Fitting a minibinder to the helices of a DUF1492 protein

A surface that mixes oily and charged side chains is awkward to cover. A binder has to bury the leucines, isoleucines and tyrosines without stranding nearby lysines, arginines and glutamates away from water. The largely helical site on this DUF1492 domain-containing protein from Dialister posed that problem. Nothing here was measured: the structures were predicted, and each effect came from comparing how the modelled interfaces were rated.

Target sequence: MDSTKDFLEMVYKERKSISLLKRQYEEARKSLHYIKGLDYSRPHVTGGETADLSCKLVAIENEQERYIAALACQLERYTADRQKAAAIISRVSNPVSRAILQCRYIDGMKYEDICETVNYEQAQVMRLRASGLQELADVVT

Starting binder: SDEIEEVADELEDVVDEQITLIEMLARIVSRIMAKKGAGGDDDDDESDEEIEELAELFAKLRKTLDRFKRLLRRLIRILQKLGKDDDDDDDD

The two are predicted to dock like this:
Amino acid sequence: MDSTKDFLEMVYKERKSISLLKRQYEEARKSLHYIKGLDYSRPHVTGGETADLSCKLVAIENEQERYIAALACQLERYTADRQKAAAIISRVSNPVSRAILQCRYIDGMKYEDICETVNYEQAQVMRLRASGLQELADVVT
Amino acid sequence: SDEIEEVADELEDVVDEQITLIEMLARIVSRIMAKKGAGGDDDDDESDEEIEELAELFAKLRKTLDRFKRLLRRLIRILQKLGKDDDDDDDD
């Protein structure tokens, strides 16, 4: 299962949700501006306008909740895949190879920074990385 | 009225921030997809940083949604109170 691809595709497809949110907001913005201009020192509240604004804002809230819930679900799947990778990497027997793989694939470090962290030249870092990956390929089938 | 104006101003600010955050998310996703389409996976450090930036923007978006909800509930209570005051002719 390619959770990263699924996450990116979901965010990409949610462009319609962005356009919908923008339209709903622009309509609500006009109502918010109108409500800010009302004279509340007199009891003449127009129920239709205030009720309409409440409905618009609730619709915005509901769409935002759906959007955020969808993102949270996909981000959690993506994060879980990275955690599985961390568990697998922890089984690499060579401690320097393991550290290099953790720095790169769990911590997201640039190779330049990895070289400084492990105190090896980039050529050696790449060899130890390759050795660690080969060890994992032998274990995982 | 001052309270309504304050809440309405804060709601406008929160929604503006939310739209900005959502647009930033869309731009980052578009950049990531363009890189995958153009060159394949070179283990680019920029991809890992962009994924972290997405998570950070998501956390901000959740925080602004919580603020939106609080402001919305406050505004609804204020508006309901004003409607109740109009109905106070029916004492008891």

The 92-residue binder had two helices joined by a loop, and the model could not initially place it reliably on the target. A script chose the mutations, all in the binder, and applied them to the best design so far, called the template.

The first variant was A34D, in the first helix, where the alanine had no known partner. It performed about the same in silico. The binder remained unplaced, leaving no contacts to interpret, and the template stood.

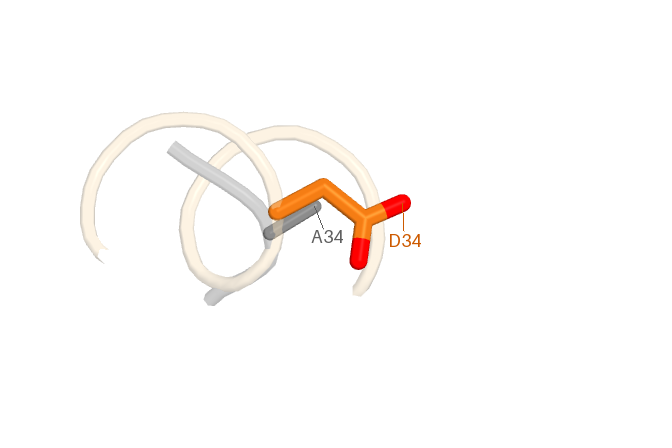
A34D, with the old binder laid onto the new pose and no target residue near enough to draw; close-ups show old side chains in gray, new ones in orange and target residues in blue. Each close-up shows one of several predicted models, with close polar atoms joined by dashes; a bond that most other predictions lack is treated as absent in the text.

L61F enlarged a second-helix leucine whose contacts were likewise unknown. By the model, binding was about as likely as before. The phenylalanine lay against target I68, a reasonable nonpolar pairing, but was not kept.

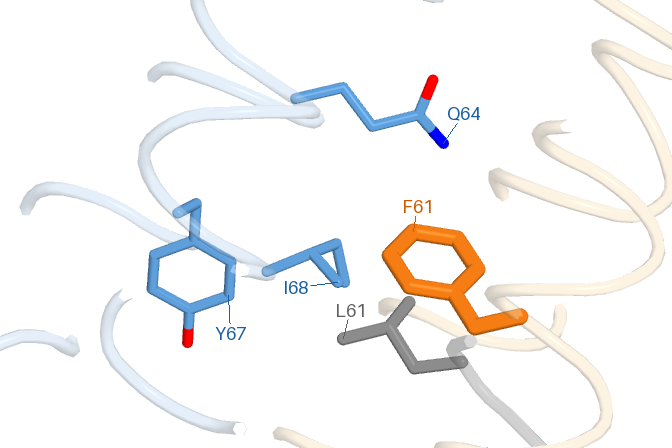
L61F with target Q64, Y67 and I68.

E12I and S30R in the first helix came with R62K in the second, all at positions without established contacts. This variant underperformed in silico. It had no dependable placement either, so the structure offered no explanation.

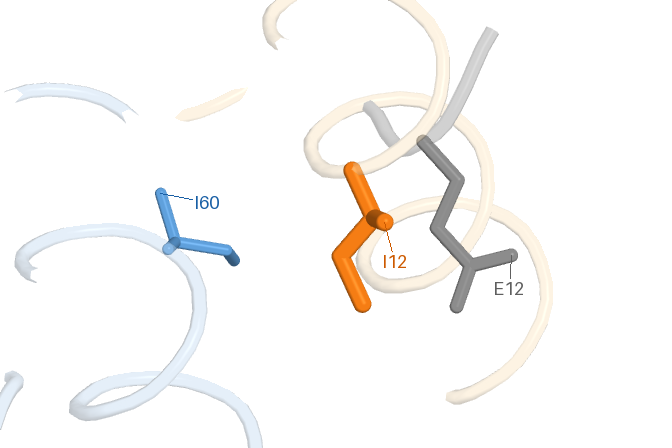
E12I with target I60, the old binder laid onto the new pose.

Next came I19Y, I22K and V29L in the first helix and D44W in the loop, again replacing residues with no known partners. The model judged the result less likely to bind. Its position was still uncertain, and no single mutation could be blamed.

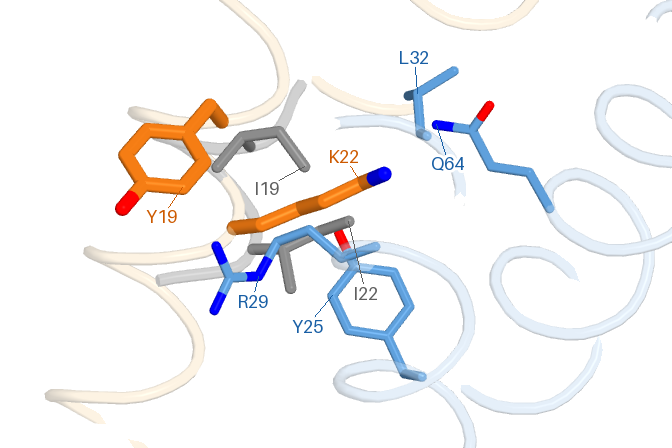
I22K and I19Y with target Y25, R29, L32 and Q64, the old binder laid onto the new pose.

L11A, D48E and F68V shrank a hydrophobic residue in each helix and lengthened an acid, all in the still unplaced binder. The combination outperformed the start in silico and became the template. The binder now had a defined position, with A11 against target L32, V68 grazing target Q64, and E48 without a regular partner. Smaller side chains may have let the helices settle closer, though none of the mutations was tested alone.

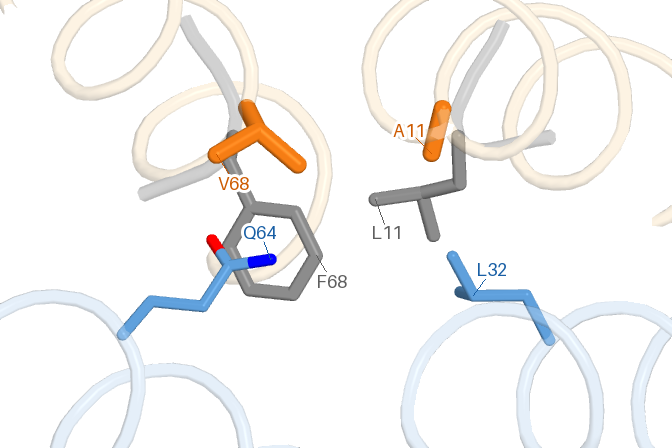
F68V and L11A with target L32 and Q64, the old binder laid onto the new pose.

V68L added a carbon to the valine that grazed target Q64. Binding became less likely, by the model, and the placement turned uncertain. So light a contact hardly explained this; leucine may have fitted poorly in this particular template.

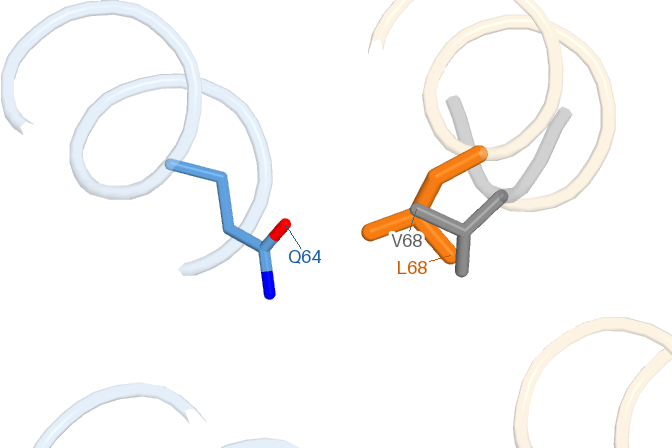
V68L with target Q64.

G83A added a methyl group late in the second helix, where the glycine brushed target G47 and T50. It underperformed badly in silico, and the model could no longer position the binder. Glycine may have allowed a close approach or a backbone shape that alanine could not.

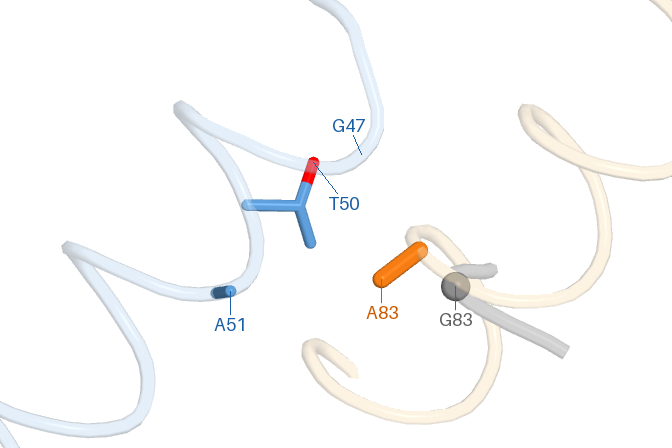
G83A with target G47, T50 and A51.

E5K, S30E, V68L and I76R were tried together. Binder E5 had rested against target K36, S30 had no regular partner, V68 grazed target Q64, and I76 lay on target L57 and V58. This variant was more likely to bind, by the model, and became the template.

R76 kept the isoleucine's contacts, added target S54 and formed a salt bridge with target E61. Arginine can do both jobs because its charged tip sits on a hydrocarbon stem. E30 paired with target R15, K5 stayed beside target K36, and L68 skimmed target I60 and Q64. Binder E12 also gained a hydrogen bond to target H33, while a few contacts elsewhere disappeared. The new charge pairs plausibly helped, but neither was isolated. V68L, unfavorable alone, was carried along in this new setting.

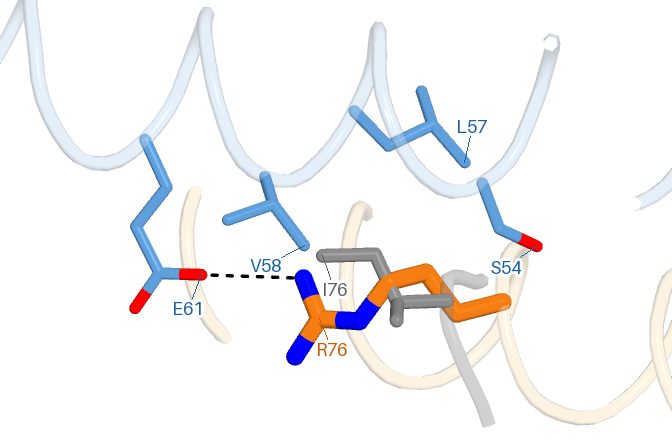
I76R with target S54, L57, V58 and E61.

L68G removed the side chain that skimmed target I60 and Q64. The variant underperformed the template in silico. Glycine made no lasting contact, and the hydrogen bond from binder Q18 to target Q64 vanished. The leucine may have supported its neighbors, or glycine's flexibility may have loosened the helix.

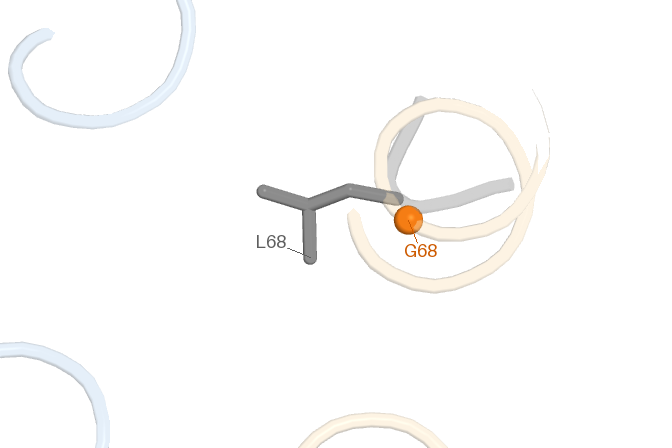
L68G, with the old binder laid onto the new pose and no target residue near enough to draw.

L61Q put a polar amide where leucine had rested on target I68. The model rated it less likely to bind. Glutamine still touched I68, but the binder shifted, losing the Q18 hydrogen bond and its L82 contact with target Y40. An amide probably suited this oily spot less well, consistent with the earlier neutral swap to phenylalanine.

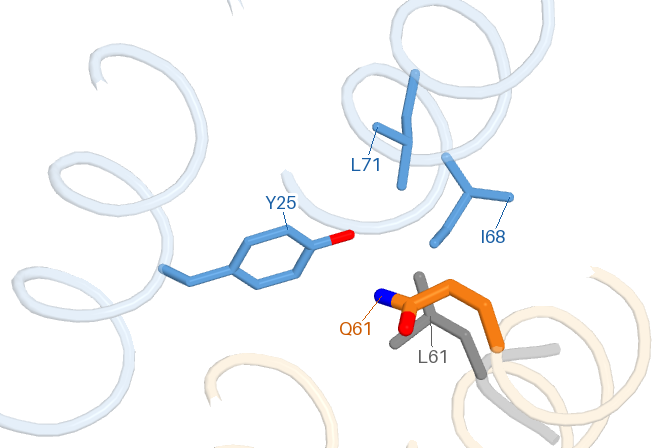
L61Q with target Y25, I68 and L71.

K36E, L54E and K69L changed the binder's loop and second helix. Its K36 and L54 had no regular partners, while K69 touched target E61 and formed a salt bridge with target E65. In silico, the set underperformed. L69 still met E65 but could not pair with its charge, and the new glutamates only brushed the target. The binder moved, breaking the salt bridge between its D9 and the target's K36. Losing K69's charge was one plausible cause.

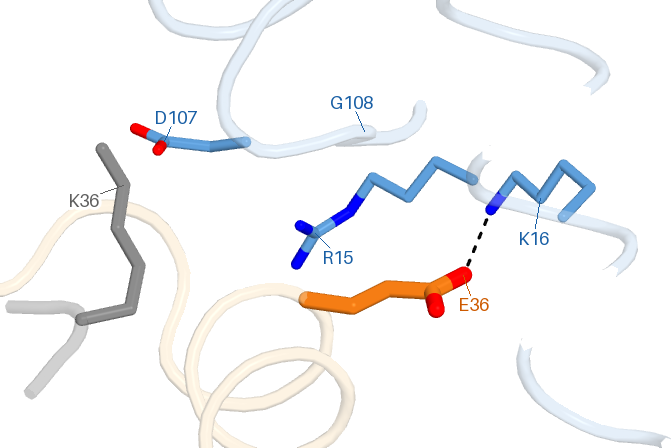
Binder K36E with target R15, K16, D107 and G108, the old binder laid onto the new pose.

I4D, Q18N, F58Y and K69V each replaced a contact residue. I4 had lain on target Y40, Q18 had touched Y25 and hydrogen-bonded to Q64, F58 had met A72, and K69 had paired with E65. This variant was far less likely to bind, by the model, and had no reliable placement. Making nonpolar contacts more polar, shortening an amide and removing a charge could each have contributed.

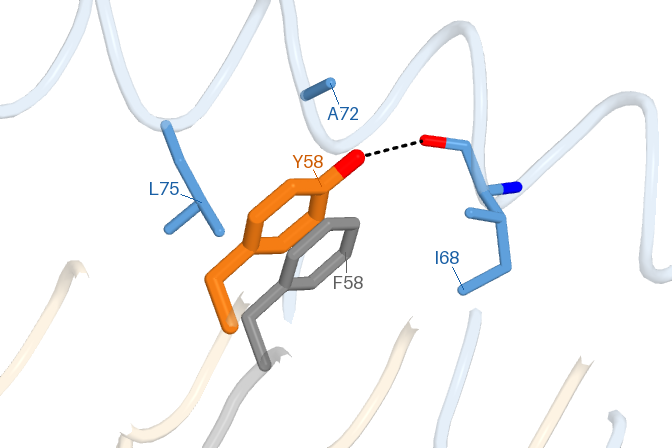
F58Y with target I68, A72 and L75.

E23V replaced a first-helix glutamate that formed a salt bridge with target K22. It roughly matched the template in silico and was not adopted. Valine still lay against the lysine, so the charge pair seemed dispensable, perhaps because water competed for it or nonpolar contact compensated.

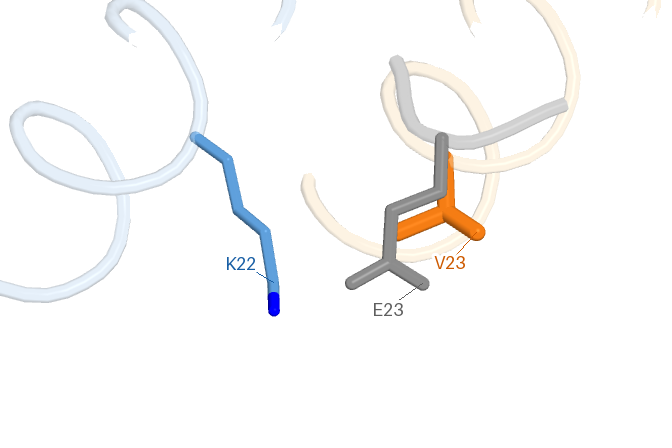
E23V with target K22.

I19K put a charge in place of a first-helix isoleucine nestled among target K22, Y25 and E26. The model found binding less likely. Lysine kept Y25 and gained a salt bridge with E26, but lost K22, and binder E12 and Q18 parted from target H33 and Y25, respectively. The new charge pair apparently did not make up for the disturbed packing.

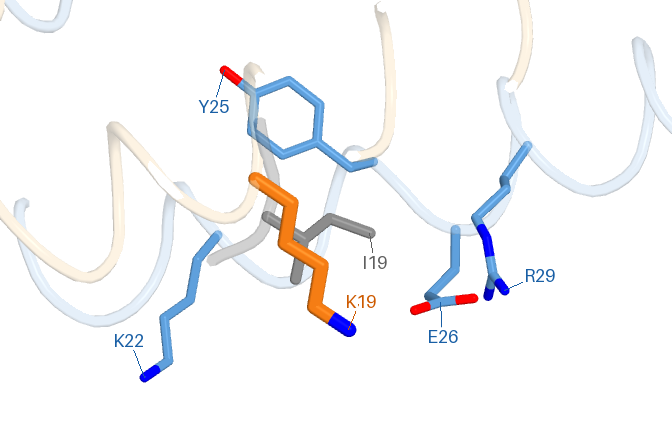
I19K with target K22, Y25, E26 and R29.

L25H, A38G, L61Y and L68M spanned both helices and the loop. L25 had brushed target L71 and L75, A38 had no regular partner, L61 lay on target I68, and L68 skimmed target I60 and Q64. Together they underperformed by a wide margin in silico. The binder shifted, with H25 meeting target I18, Y61 and M68 making only glancing contacts, and G38 still unpartnered. Polar rings may have fitted poorly where the leucines had been.

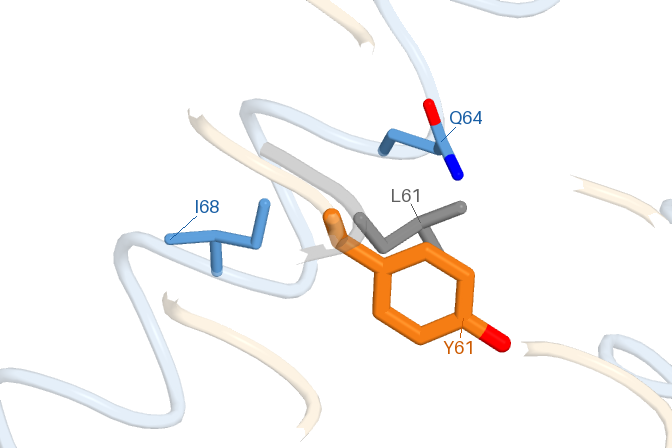
L61Y with target Q64 and I68, the old binder laid onto the new pose.

L25Y, E30L, L68K and D86I replaced those same lightly touching leucines at 25 and 68, the glutamate paired with target R15, and an aspartate grazing target T46. By the model, binding became much less likely. No trustworthy placement remained, so added bulk, the lost salt bridge and a charge near target I60 were all possible causes.

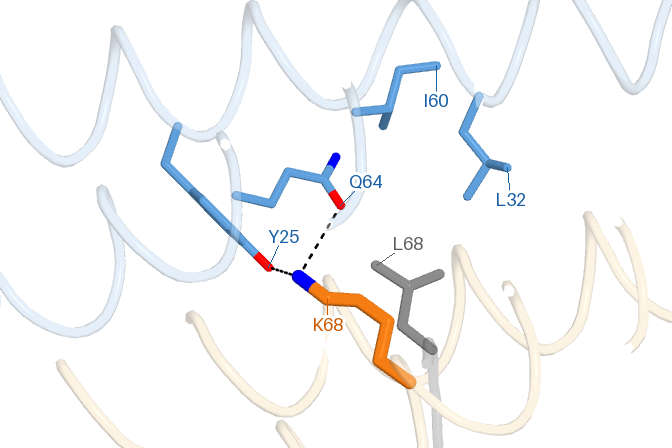
L68K with target Y25, L32, I60 and Q64.

I19W, I22L and E23D changed the cluster facing target K22, where both isoleucines also touched Y25. With them came R76K, at the arginine spanning target S54, L57, V58 and E61. The variant fell far short of the template in silico and could not be placed. Tryptophan may have crowded the cluster, though even conservative swaps alter shape and reach.

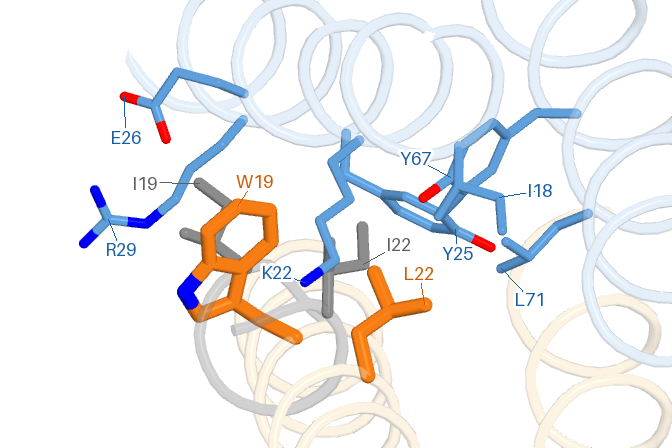
I19W and I22L with target I18, K22, Y25, E26, R29, Y67 and L71.

K5D reversed the charge of the first-helix lysine lying against target K36. It strongly outperformed the template in silico and replaced it. Aspartate stayed against K36 without a defined salt bridge, so relief of repulsion between lysines was a likely reason. Contacts changed far along the helix too. Binder L25 and V29 reached target L20, and M33 gained a backbone hydrogen bond with target R15, while a few others, including the E12 hydrogen bond to target H33, were lost. Aspartate was never compared directly with the original glutamate.

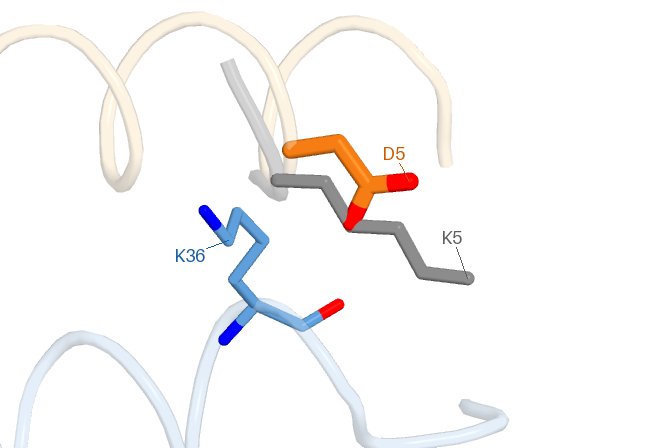
K5D with target K36.

V29S, M33A and G37F altered the end of the first helix and the loop. V29 had lain on target L20 and L75, M33 had engaged R15 and I18, and G37 had brushed Q102, I106 and D107. The model considered this variant far less likely to bind. S29 only grazed the target, A33 moved to target T79 and R82, and F37 met target A86, A87 and S90. Binder I32 and K35 lost their backbone hydrogen bonds with R82. Trimming hydrophobic side chains while adding a bulky one probably reseated this end.

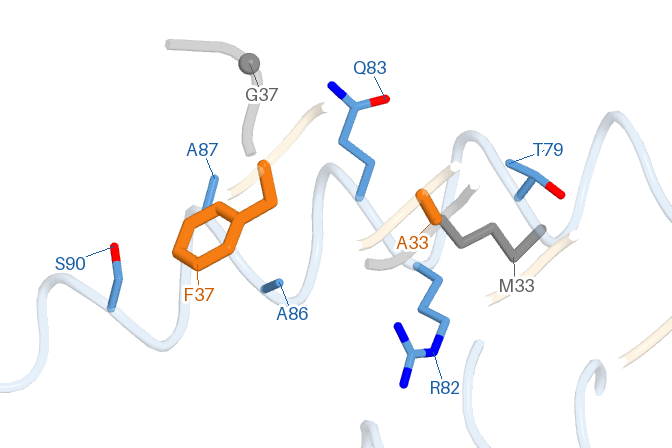
M33A and G37F with target T79, R82, Q83, A86, A87 and S90.

The best design overall was the K5D variant, which far outperformed the start in silico and had a confidently predicted interface. Its net mutations were E5D, L11A, S30E, D48E, F68L and I76R.

Final binder: SDEIDEVADEAEDVVDEQITLIEMLARIVERIMAKKGAGGDDDDDESEEEIEELAELFAKLRKTLDRLKRLLRRLRRILQKLGKDDDDDDDD

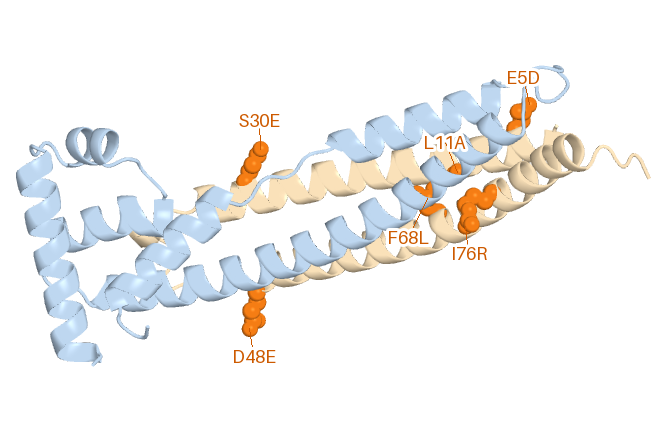
The final complex, with the target in pale blue, the binder in pale orange and side chains that differ from the start as orange spheres.

For this target, the predictions favored hydrophobic contacts along both binder helices, bordered by complementary charges. On the first helix, that meant I19 and I22 against target Y25, L25 and V29 against target L20, and M33 against target I18, with Q18 hydrogen-bonding to target Q64. Acids at binder positions 5, 9 and 12 surrounded target K36. On the second helix, F58 and L61 covered the target's nonpolar stretch from I68 to L75, R76 lay across target L57 and V58, and K69 and R73 paired with target E65 and E61. Many of these residues were changed only in groups or not at all, so their individual importance remained uncertain.

The single mutations gave the firmest guidance. The predictions favored aspartate over lysine at binder position 5, nonpolar side chains at 19 and 61, and glycine at 83, while position 23 tolerated losing its charge and the preference at 68 depended on the template. They argued against a positive charge facing target K36, glycine at 68, added bulk at 83, and trading the isoleucine at 19 for a salt bridge.